Side-chain changes in a minibinder against acylneuraminate cytidylyltransferase

A helical phenylalanine of the target, lying against two phenylalanines of the binder, marks the modelled site on acylneuraminate cytidylyltransferase from an Alphaproteobacteria bacterium. All structures and binding effects described here are computed, not measured.

Target sequence: MTSTRLPGKILKQVCGRTLLDYHVSRLLRSRTIDRLVIATTENQTDDPVQEYCTTRDIACVRGSEGDVLARFHQAVMEYPADIVVRVTSDCPVIDPHLLDQLVGYFISHREQYDYVSLPPGNFPRGLDVEVFSGEALEEAFIHGHKPHEREHVTPYIYREENRSRCGVLPSQERSGHHRWCVDEPADFELLTNILTAFQGRDDFSWRECLALFDENPDWFDINHMVHQKKT

Starting 77-residue binder: MEKEFIFESQEALEIFLVFLLRKGKKVVVFVFPDDEGPLGPRAPASPDYPIYYTINFGGLKLIIKKLKDGKYKATVR

Modelled complex:
Amino acid sequence: MTSTRLPGKILKQVCGRTLLDYHVSRLLRSRTIDRLVIATTENQTDDPVQEYCTTRDIACVRGSEGDVLARFHQAVMEYPADIVVRVTSDCPVIDPHLLDQLVGYFISHREQYDYVSLPPGNFPRGLDVEVFSGEALEEAFIHGHKPHEREHVTPYIYREENRSRCGVLPSQERSGHHRWCVDEPADFELLTNILTAFQGRDDFSWRECLALFDENPDWFDINHMVHQKKT
Amino acid sequence: MEKEFIFESQEALEIFLVFLLRKGKKVVVFVFPDDEGPLGPRAPASPDYPIYYTINFGGLKLIIKKLKDGKYKATVR
């Protein structure tokens, strides 16, 4: 967790739209979700996020900055969910089709799994989605006492002792070396190129994003080496 | 008695499975603007679905087969 994690990065604009608006608008194309809820902090620097929600008529919950798991639990208490989908807003090209596939996979394998995610080796970073039961979230809230479990929400759910009940979406995709999330200026440069190529549209697939790199192979180098050295 | 369904894509199949198996469960996506998401547990790259597999749910057995033309057949038993 960095002390410079500010809502300002998600409010940066490409083609007259915030990165948050791309993220939300793409998620709203999902055919499996019943509701989208933004769970932000009570910190006044997040007031623009609440204003965005009011403008778009999106459910918004404000809670603890430091205890993210408690804020998540509060959000579920206000907006009940049997099946919880977790995403982070640093992913302006999040893919609603992959989200729908993962939801379907979770439901069809519910007897085996409490938690499923996209496999990190198969898909670009920036498409990350987690799906788990409301019961799993409740158990994490009650029993997840470690600081990283409170800060990152889901580590209690996929802890070693529970790993046999955690699954990943099967896939032949081998695109995990791409990075489409936004944390650094180089990430924003790359995402600006991607979003500009679609002229501010949000109805494109992650495969159409990938195809841009065939036409622009130098784009891969924009954020790849800088971020590998930092991690 | 078996019933068969043909789907043009894996997306169509997954949507069908949601409708068939959801049984009124509510799916909610939560967006955390200030959180840098964990990527889940570390795992090697996942293999694709096998050519056929089964789903067992509430006494029903669904047999899923990927056809050579890219379509999907679901057989319900």
């Amino acid at each position: 967790m960095t002390s410079t994690r500010l809502p300002g990065k998600i409010l940066k604009q490409v083609c007259g739209r915030t990165l948050l608006d791309y993220h939300v608008s793409r998620l709203l194309r999902s055919r499996t979700i019943d509701r989208l809820v933004i769970a932000t902090t009570e910190n006044q620097t997040d007031d623009p996020v609440q204003e965005y929600c009011t403008t778009r008529d999106i459910a918004c919950v404000r809670g603890s900055e430091g205890d993210v798991l408690a804020r998540f639990h509060q959000a579920v208490m206000e907006y009940p969910a049997d099946i919880v989908v977790r995403v982070t807003s640093d992913c302006p090209v999040i893919d609603p089709h992959l989200l729908d596939q993962l939801v379907g996979y979770f439901i069809s394998h519910r007897e085996q799994y409490d938690y499923v995610s996209l496999p990190p080796g198969n898909f670009p970073r920036g498409l990350d989605v987690e799906v788990f039961s409301g019961e799993a979230l409740e158990e994490a809230f009650i029993h997840g006492h470690k600081p990283h479990e409170r800060e990152h929400v889901t580590p209690y759910i996929y802890r070693e002792e529970n790993r046999s009940r955690c699954g990943v979406l099967p896939s032949q995709e081998r695109s995990g070396h791409h990075r489409w999330c936004v944390d650094e200026p180089a990430d924003f440069e790359l995402l600006t190129n991607i979003l500009t190529a679609f002229q501010g549209r949000d109805d494109f697939s992650w495969r159409e994003c990938l195809a841009l790199f065939d036409e622009n192979p130098d784009w891969f180098d924009i954020n790849h080496m800088v971020h590998q050295k930092k991690t | 008695m078996e019933k068969e369904f043909i789907f043009e894509s894996q997306e169509a199949l997954e949507i069908f499975l949601v409708f068939l198996l959801r049984k009124g469960k509510k799916v909610v996506v939560f967006v955390f603007p200030d959180d840098e998401g964990p990527l889940g547990p570390r795992a090697p790259a996942s293999p694709d679905y096998p050519i056929y597999y089964t789903i067992n749910f509430g006494g029903l057995k669904l047999i899923i087969k990927k056809l050579k033309d890219g379509k999907y057949k679901a057989t319900v038993r």

The binder's second strand, V27 to F32, pairs with the target strands around V37 and V85. Its first helix lies against the target helix spanning H97 to S108, and a long loop follows the second strand. Each candidate is made from, and compared with, the best design so far, called the baseline.

Next to the baseline, the candidate with L21->I, F30->Y and P47->S is predicted to bind far worse. Binder F30 originally sits among target V37, F72, V76 and V84, while L21 touches target I107 and S108. A hydroxyl may suit the nonpolar F30 pocket poorly, but the candidate has no reliable placement to confirm this.

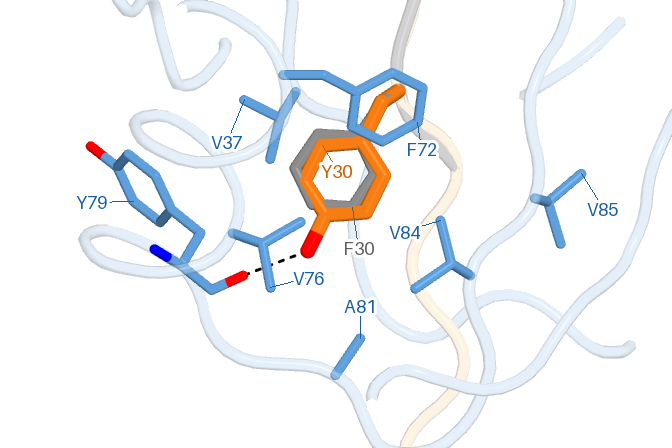
F30->Y, with the old side chain gray, the new one orange, and target residues including V37, F72 and V76 blue. These views use one predicted model apiece and draw its polar contacts as dashes; the text counts only contacts that most of the models share.

The combination L21->Y, V29->M and F30->V falls far short of the baseline in predicted binding, and its position on the target is uncertain. In the baseline, binder V29 fits among target I33, L36, V85 and V87. Methionine may crowd that space, while valine may underfill the neighbouring phenylalanine pocket.

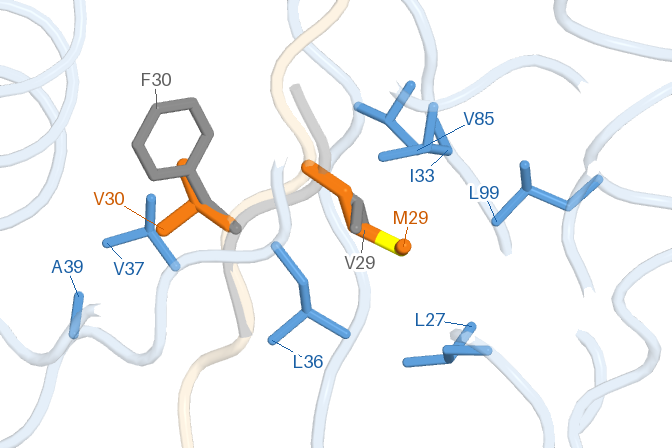
F30->V and V29->M with target I33, L36, V37 and V85.

V27->F, P33->G and D35->N likely make a far looser binder. No dependable complex emerges, so only the old contacts offer clues. Phenylalanine may be too large for the space between target I33, I83 and V103, glycine removes a ring resting on target I38 and T40, and asparagine cannot keep the salt bridge to target R86.

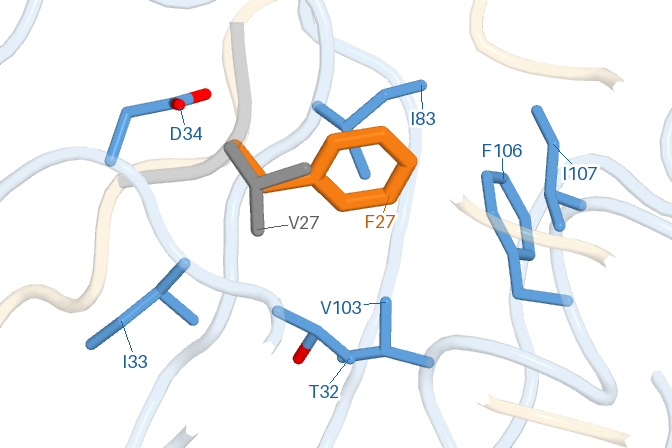
V27->F with target I33, I83 and V103.

Benchmarked against the baseline, the candidate with E14->L, P44->S and P47->S ranks higher for predicted binding. Where binder E14 touches only target Q101, leucine also reaches G104 and Y105, suggesting that a nonpolar side chain suits this helix face. Binder position 44 has no persistent contact either way, and S47 loses a backbone hydrogen bond to target S171. All three changes enter the baseline.

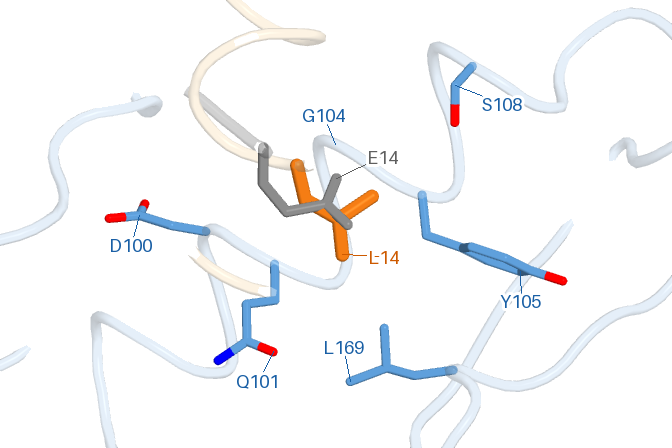
E14->L with target Q101, G104 and Y105.

With K26->Y, P33->L and D34->N, the binder is predicted to bind far worse than this new baseline. Asparagine removes the charge that pairs binder D34 with target R71, and leucine replaces a rigid proline beside target I38, T40 and V49. Either could matter, but the model does not settle on a bound arrangement.

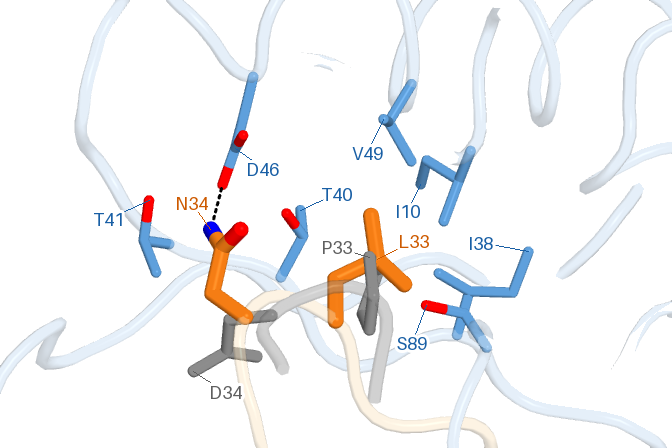
P33->L and D34->N with target I38, T40, T41 and V49.

The set L14->M, L21->V and V29->P greatly underperforms the baseline in the prediction and cannot be placed with confidence. The backbone of binder V29 hydrogen-bonds to target R35 and V37. Proline lacks an amide hydrogen and probably disrupts this pairing, although the two helix changes may contribute.

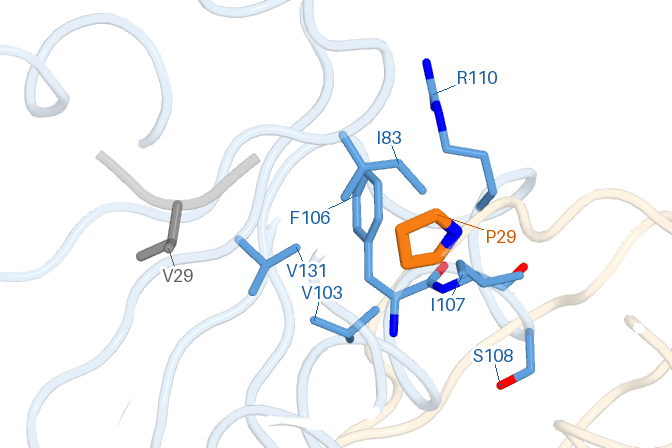
V29->P, with the variant laid onto the earlier design's pose, and target I83, V103 and I107.

G37->A, L39->E and F57->Q likely make a tighter binder. Whereas binder G37 only grazes target T88, alanine rests on D128 and forms a backbone hydrogen bond to R125. Binder Q57 bonds to the backbone of target I107 and S108, where phenylalanine has no lasting contact. These gains appear to outweigh the loss of binder L39's contacts with target R86, D128 and E130. The candidate becomes the baseline.

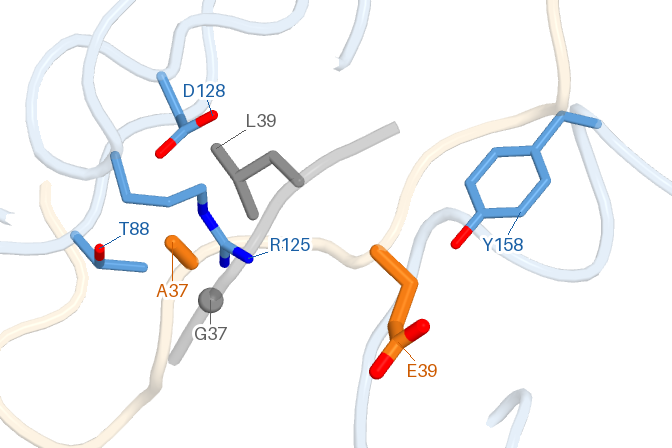
L39->E and G37->A, with the old binder laid onto the new pose, and target T88, R125, D128 and Y158.

Against that baseline, L21->W, S47->H and I55->N rank far lower for computed binding. Binder H47 trades a backbone bond with target S171 for bonds to Y105 and Y113. Binder positions 17, 21 and 55 all lose target S108, and A37 loses target R125, so the new bonds may come at the cost of a wider rearrangement.

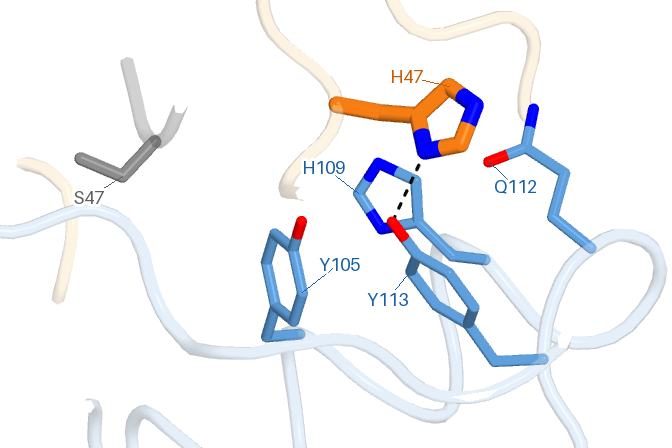
S47->H, with the old binder laid onto the new pose, and target Y105, H109, Q112 and Y113.

The candidate carrying L14->Q, V18->M and F30->T is expected to bind far worse than the baseline. It yields no trustworthy structure. Small, polar threonine is plausibly a poor substitute for the ring beside target F72, and the other changes may disturb helix packing against target G104, Y105 and I107.

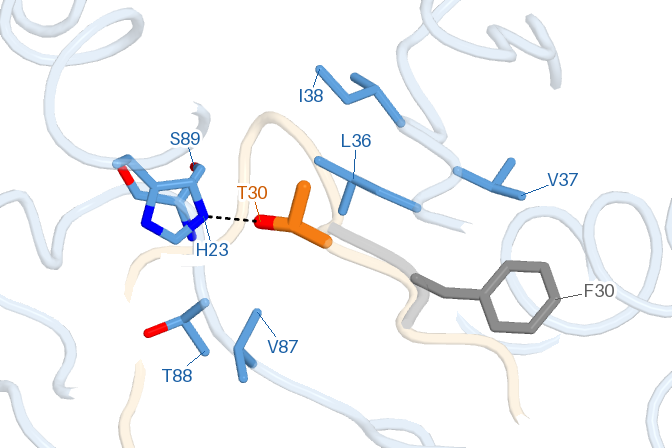
F30->T with target L36, V37, I38 and V87.

Together, K25->V, F30->Y and P38->E underperform the baseline in predicted binding. Binder Y30 keeps the pocket contacts and adds a hydrogen bond to the backbone of target Y79, while V25 gains target I83. However, binder E38 leaves target D128 and E130 for H152, and A37 loses its bond to target R125. Repulsion from those acidic residues or the cost of burying a hydroxyl could explain the decline.

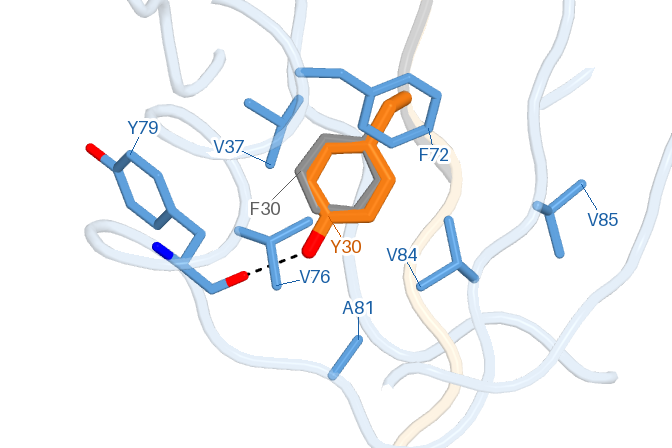
F30->Y with target F72, V76, Y79 and V84.

L17->H, A37->L and Y49->R likely loosen binding greatly relative to the baseline. Binder H17 hydrogen-bonds to target S108, and L37 reaches target C91 and C181 but gives up the R125 bond. Arginine loses the tyrosine's packing on target Y105 and P170, and the binder's first helix sheds contacts with target H97 and G104. The losses seem to dominate.

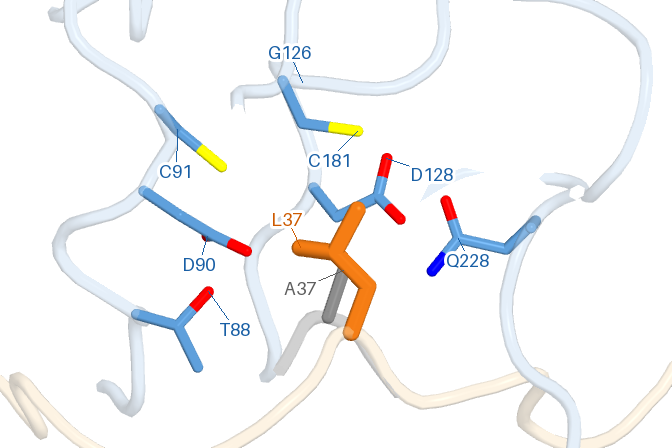
A37->L with target C91, D128 and C181.

Compared with the baseline, the candidate with K26->H, F30->W and S47->Q ranks lower for modelled binding. Binder positions 26 and 47 keep their contacts. Tryptophan preserves the strand pairing but exchanges target A81 and V84 for Y79, which suggests that the larger ring fits less well, though its effect is not isolated.

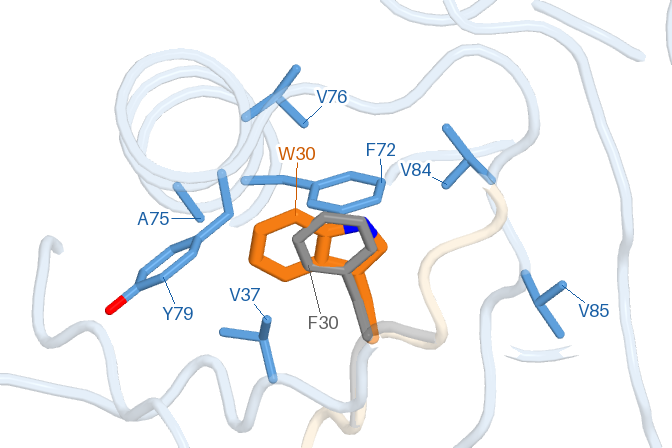
F30->W with target F72, V76, Y79 and V84.

The candidate with P33->A, P38->S and Y53->K is predicted to bind about as well as the baseline. Binder A33 trades packing on target I38 and T40 for V49 and backbone bonds to A39 and S89. Binder S38 hydrogen-bonds to target E130 and Y158, while K53 loses the tyrosine's contact with target H109. Gains and losses apparently cancel, and the changes are not kept.

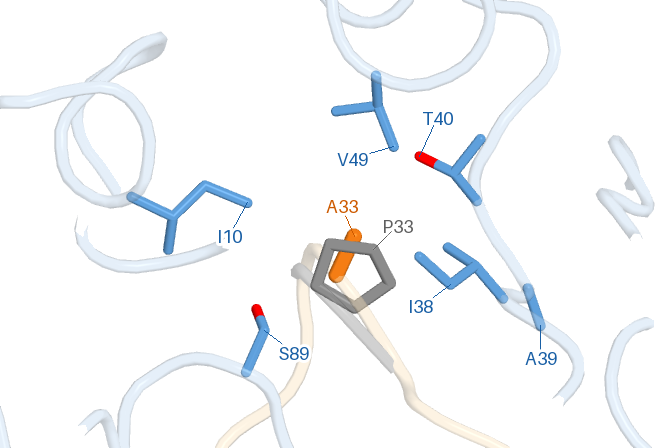
P33->A with target I38, A39, T40, V49 and S89.

The set V27->I, E36->D and S46->D outperforms the baseline in predicted binding. Isoleucine retains contact with target I33, I83 and V103, perhaps filling that space more fully. Binder D36 forms a salt bridge with target K9 that the baseline's glutamate lacks, although it lies near the like charges of target D90 and D183. Binder D46 only brushes target S171 and R174. No single change can be credited, and all three are carried forward.

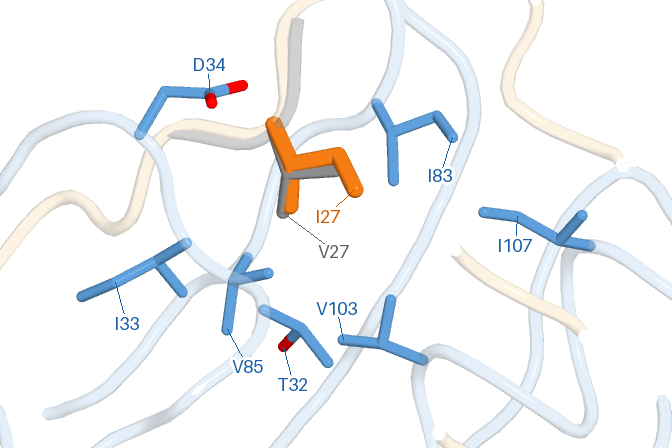
V27->I with target I33, I83 and V103.

L14->A, D35->Y and Q57->N likely give a looser binder than the updated baseline. Tyrosine hydrogen-bonds to target E151 and H152 but forfeits the salt bridge to R86. The shorter binder A14 loses target G104, and N57 no longer bonds to the backbone of target I107 and R110. Lost charge pairing and lost reach are both plausible causes.

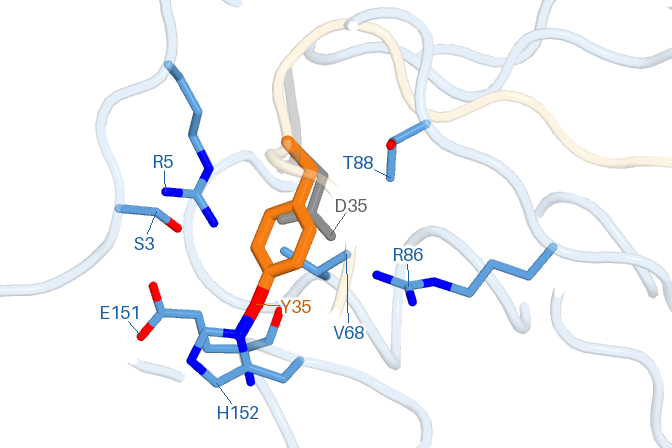
D35->Y with target R86, E151 and H152.

Set against the baseline, F19->H, V29->E and D48->T rank far lower for predicted binding. The bound position is unresolved. Glutamate would put a charge among target I33, L36, V85 and V87, which seems more costly than altering binder F19's faint contact with target R31 or binder D48's contact with target Q172.

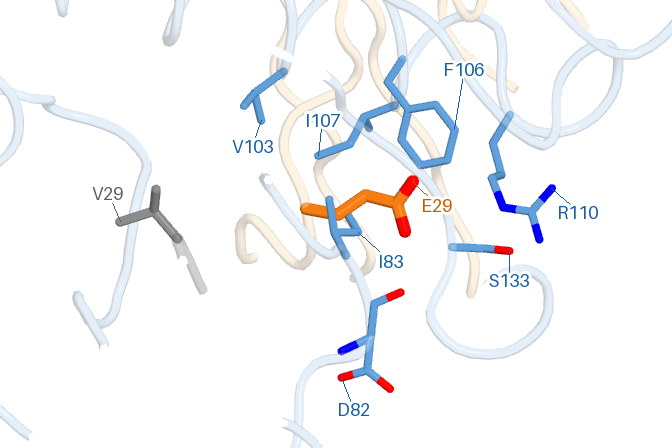
V29->E, with the variant laid onto the earlier design's pose, and target D82, I83, V103 and I107.

The candidate with I27->P, D35->E and Y49->R is computed to bind worse than the baseline. Binder E35 keeps the salt bridge to target R86. Proline loses target I33 and a backbone bond to the side chain of target D34, consistent with its missing amide hydrogen. Binder R49 loses target Y105 and scarcely meets P170, so both strand and loop may contribute.

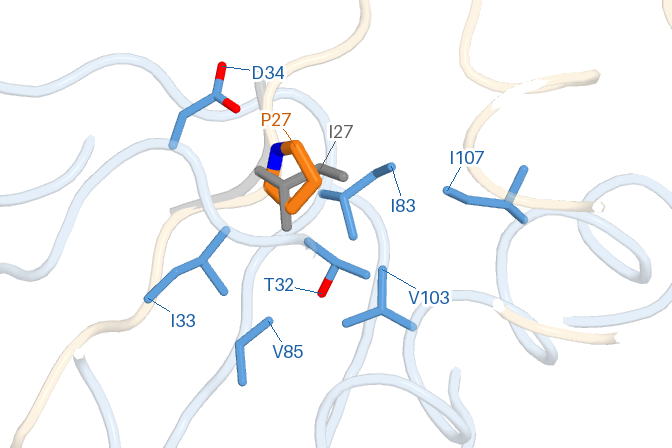
I27->P with target I33, D34, I83 and V103.

The best design overall carries E14->L, V27->I, E36->D, G37->A, L39->E, P44->S, S46->D, P47->S and F57->Q. It is predicted to bind far better than the starting design, and its interface is modelled with confidence.

Final sequence: MEKEFIFESQEALLIFLVFLLRKGKKIVVFVFPDDDAPEGPRASADSDYPIYYTINQGGLKLIIKKLKDGKYKATVR

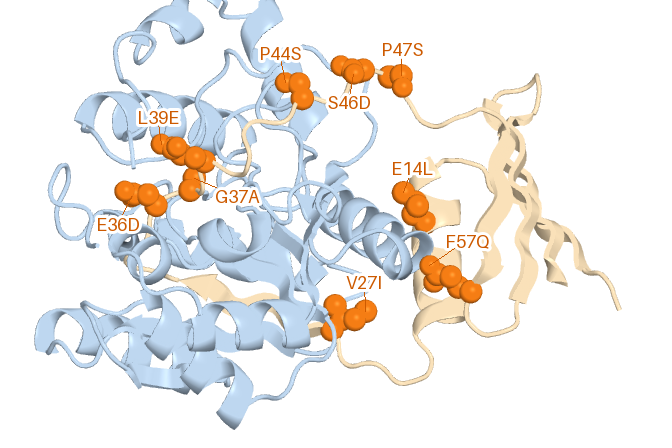
The final complex, with the target pale blue, the binder pale orange and side chains that differ from the start as orange spheres.

The predictions favor a binder whose strand at positions 27 to 32 pairs with the target backbone and presents closely fitting nonpolar side chains. Isoleucine or valine suits position 27, valine position 29 and phenylalanine position 30, while V31 and F32 pack extensively but remain untested. Every candidate altering position 29 or 30 ranks lower, although always with other changes present. Around the strand, the favored binder has leucine at 14 and 21 against the target helix, and glutamine at 57 to reach the backbone at that helix's end. Its loop has acidic residues at 34, 35 and 36 facing target R71, R86 and K9, a small residue at 37, and tyrosine at 49 against target Y105 and P170. The predictions argue against proline, charge or large size changes in the strand, arginine at 49, and giving up established packing or salt bridges for new hydrogen bonds.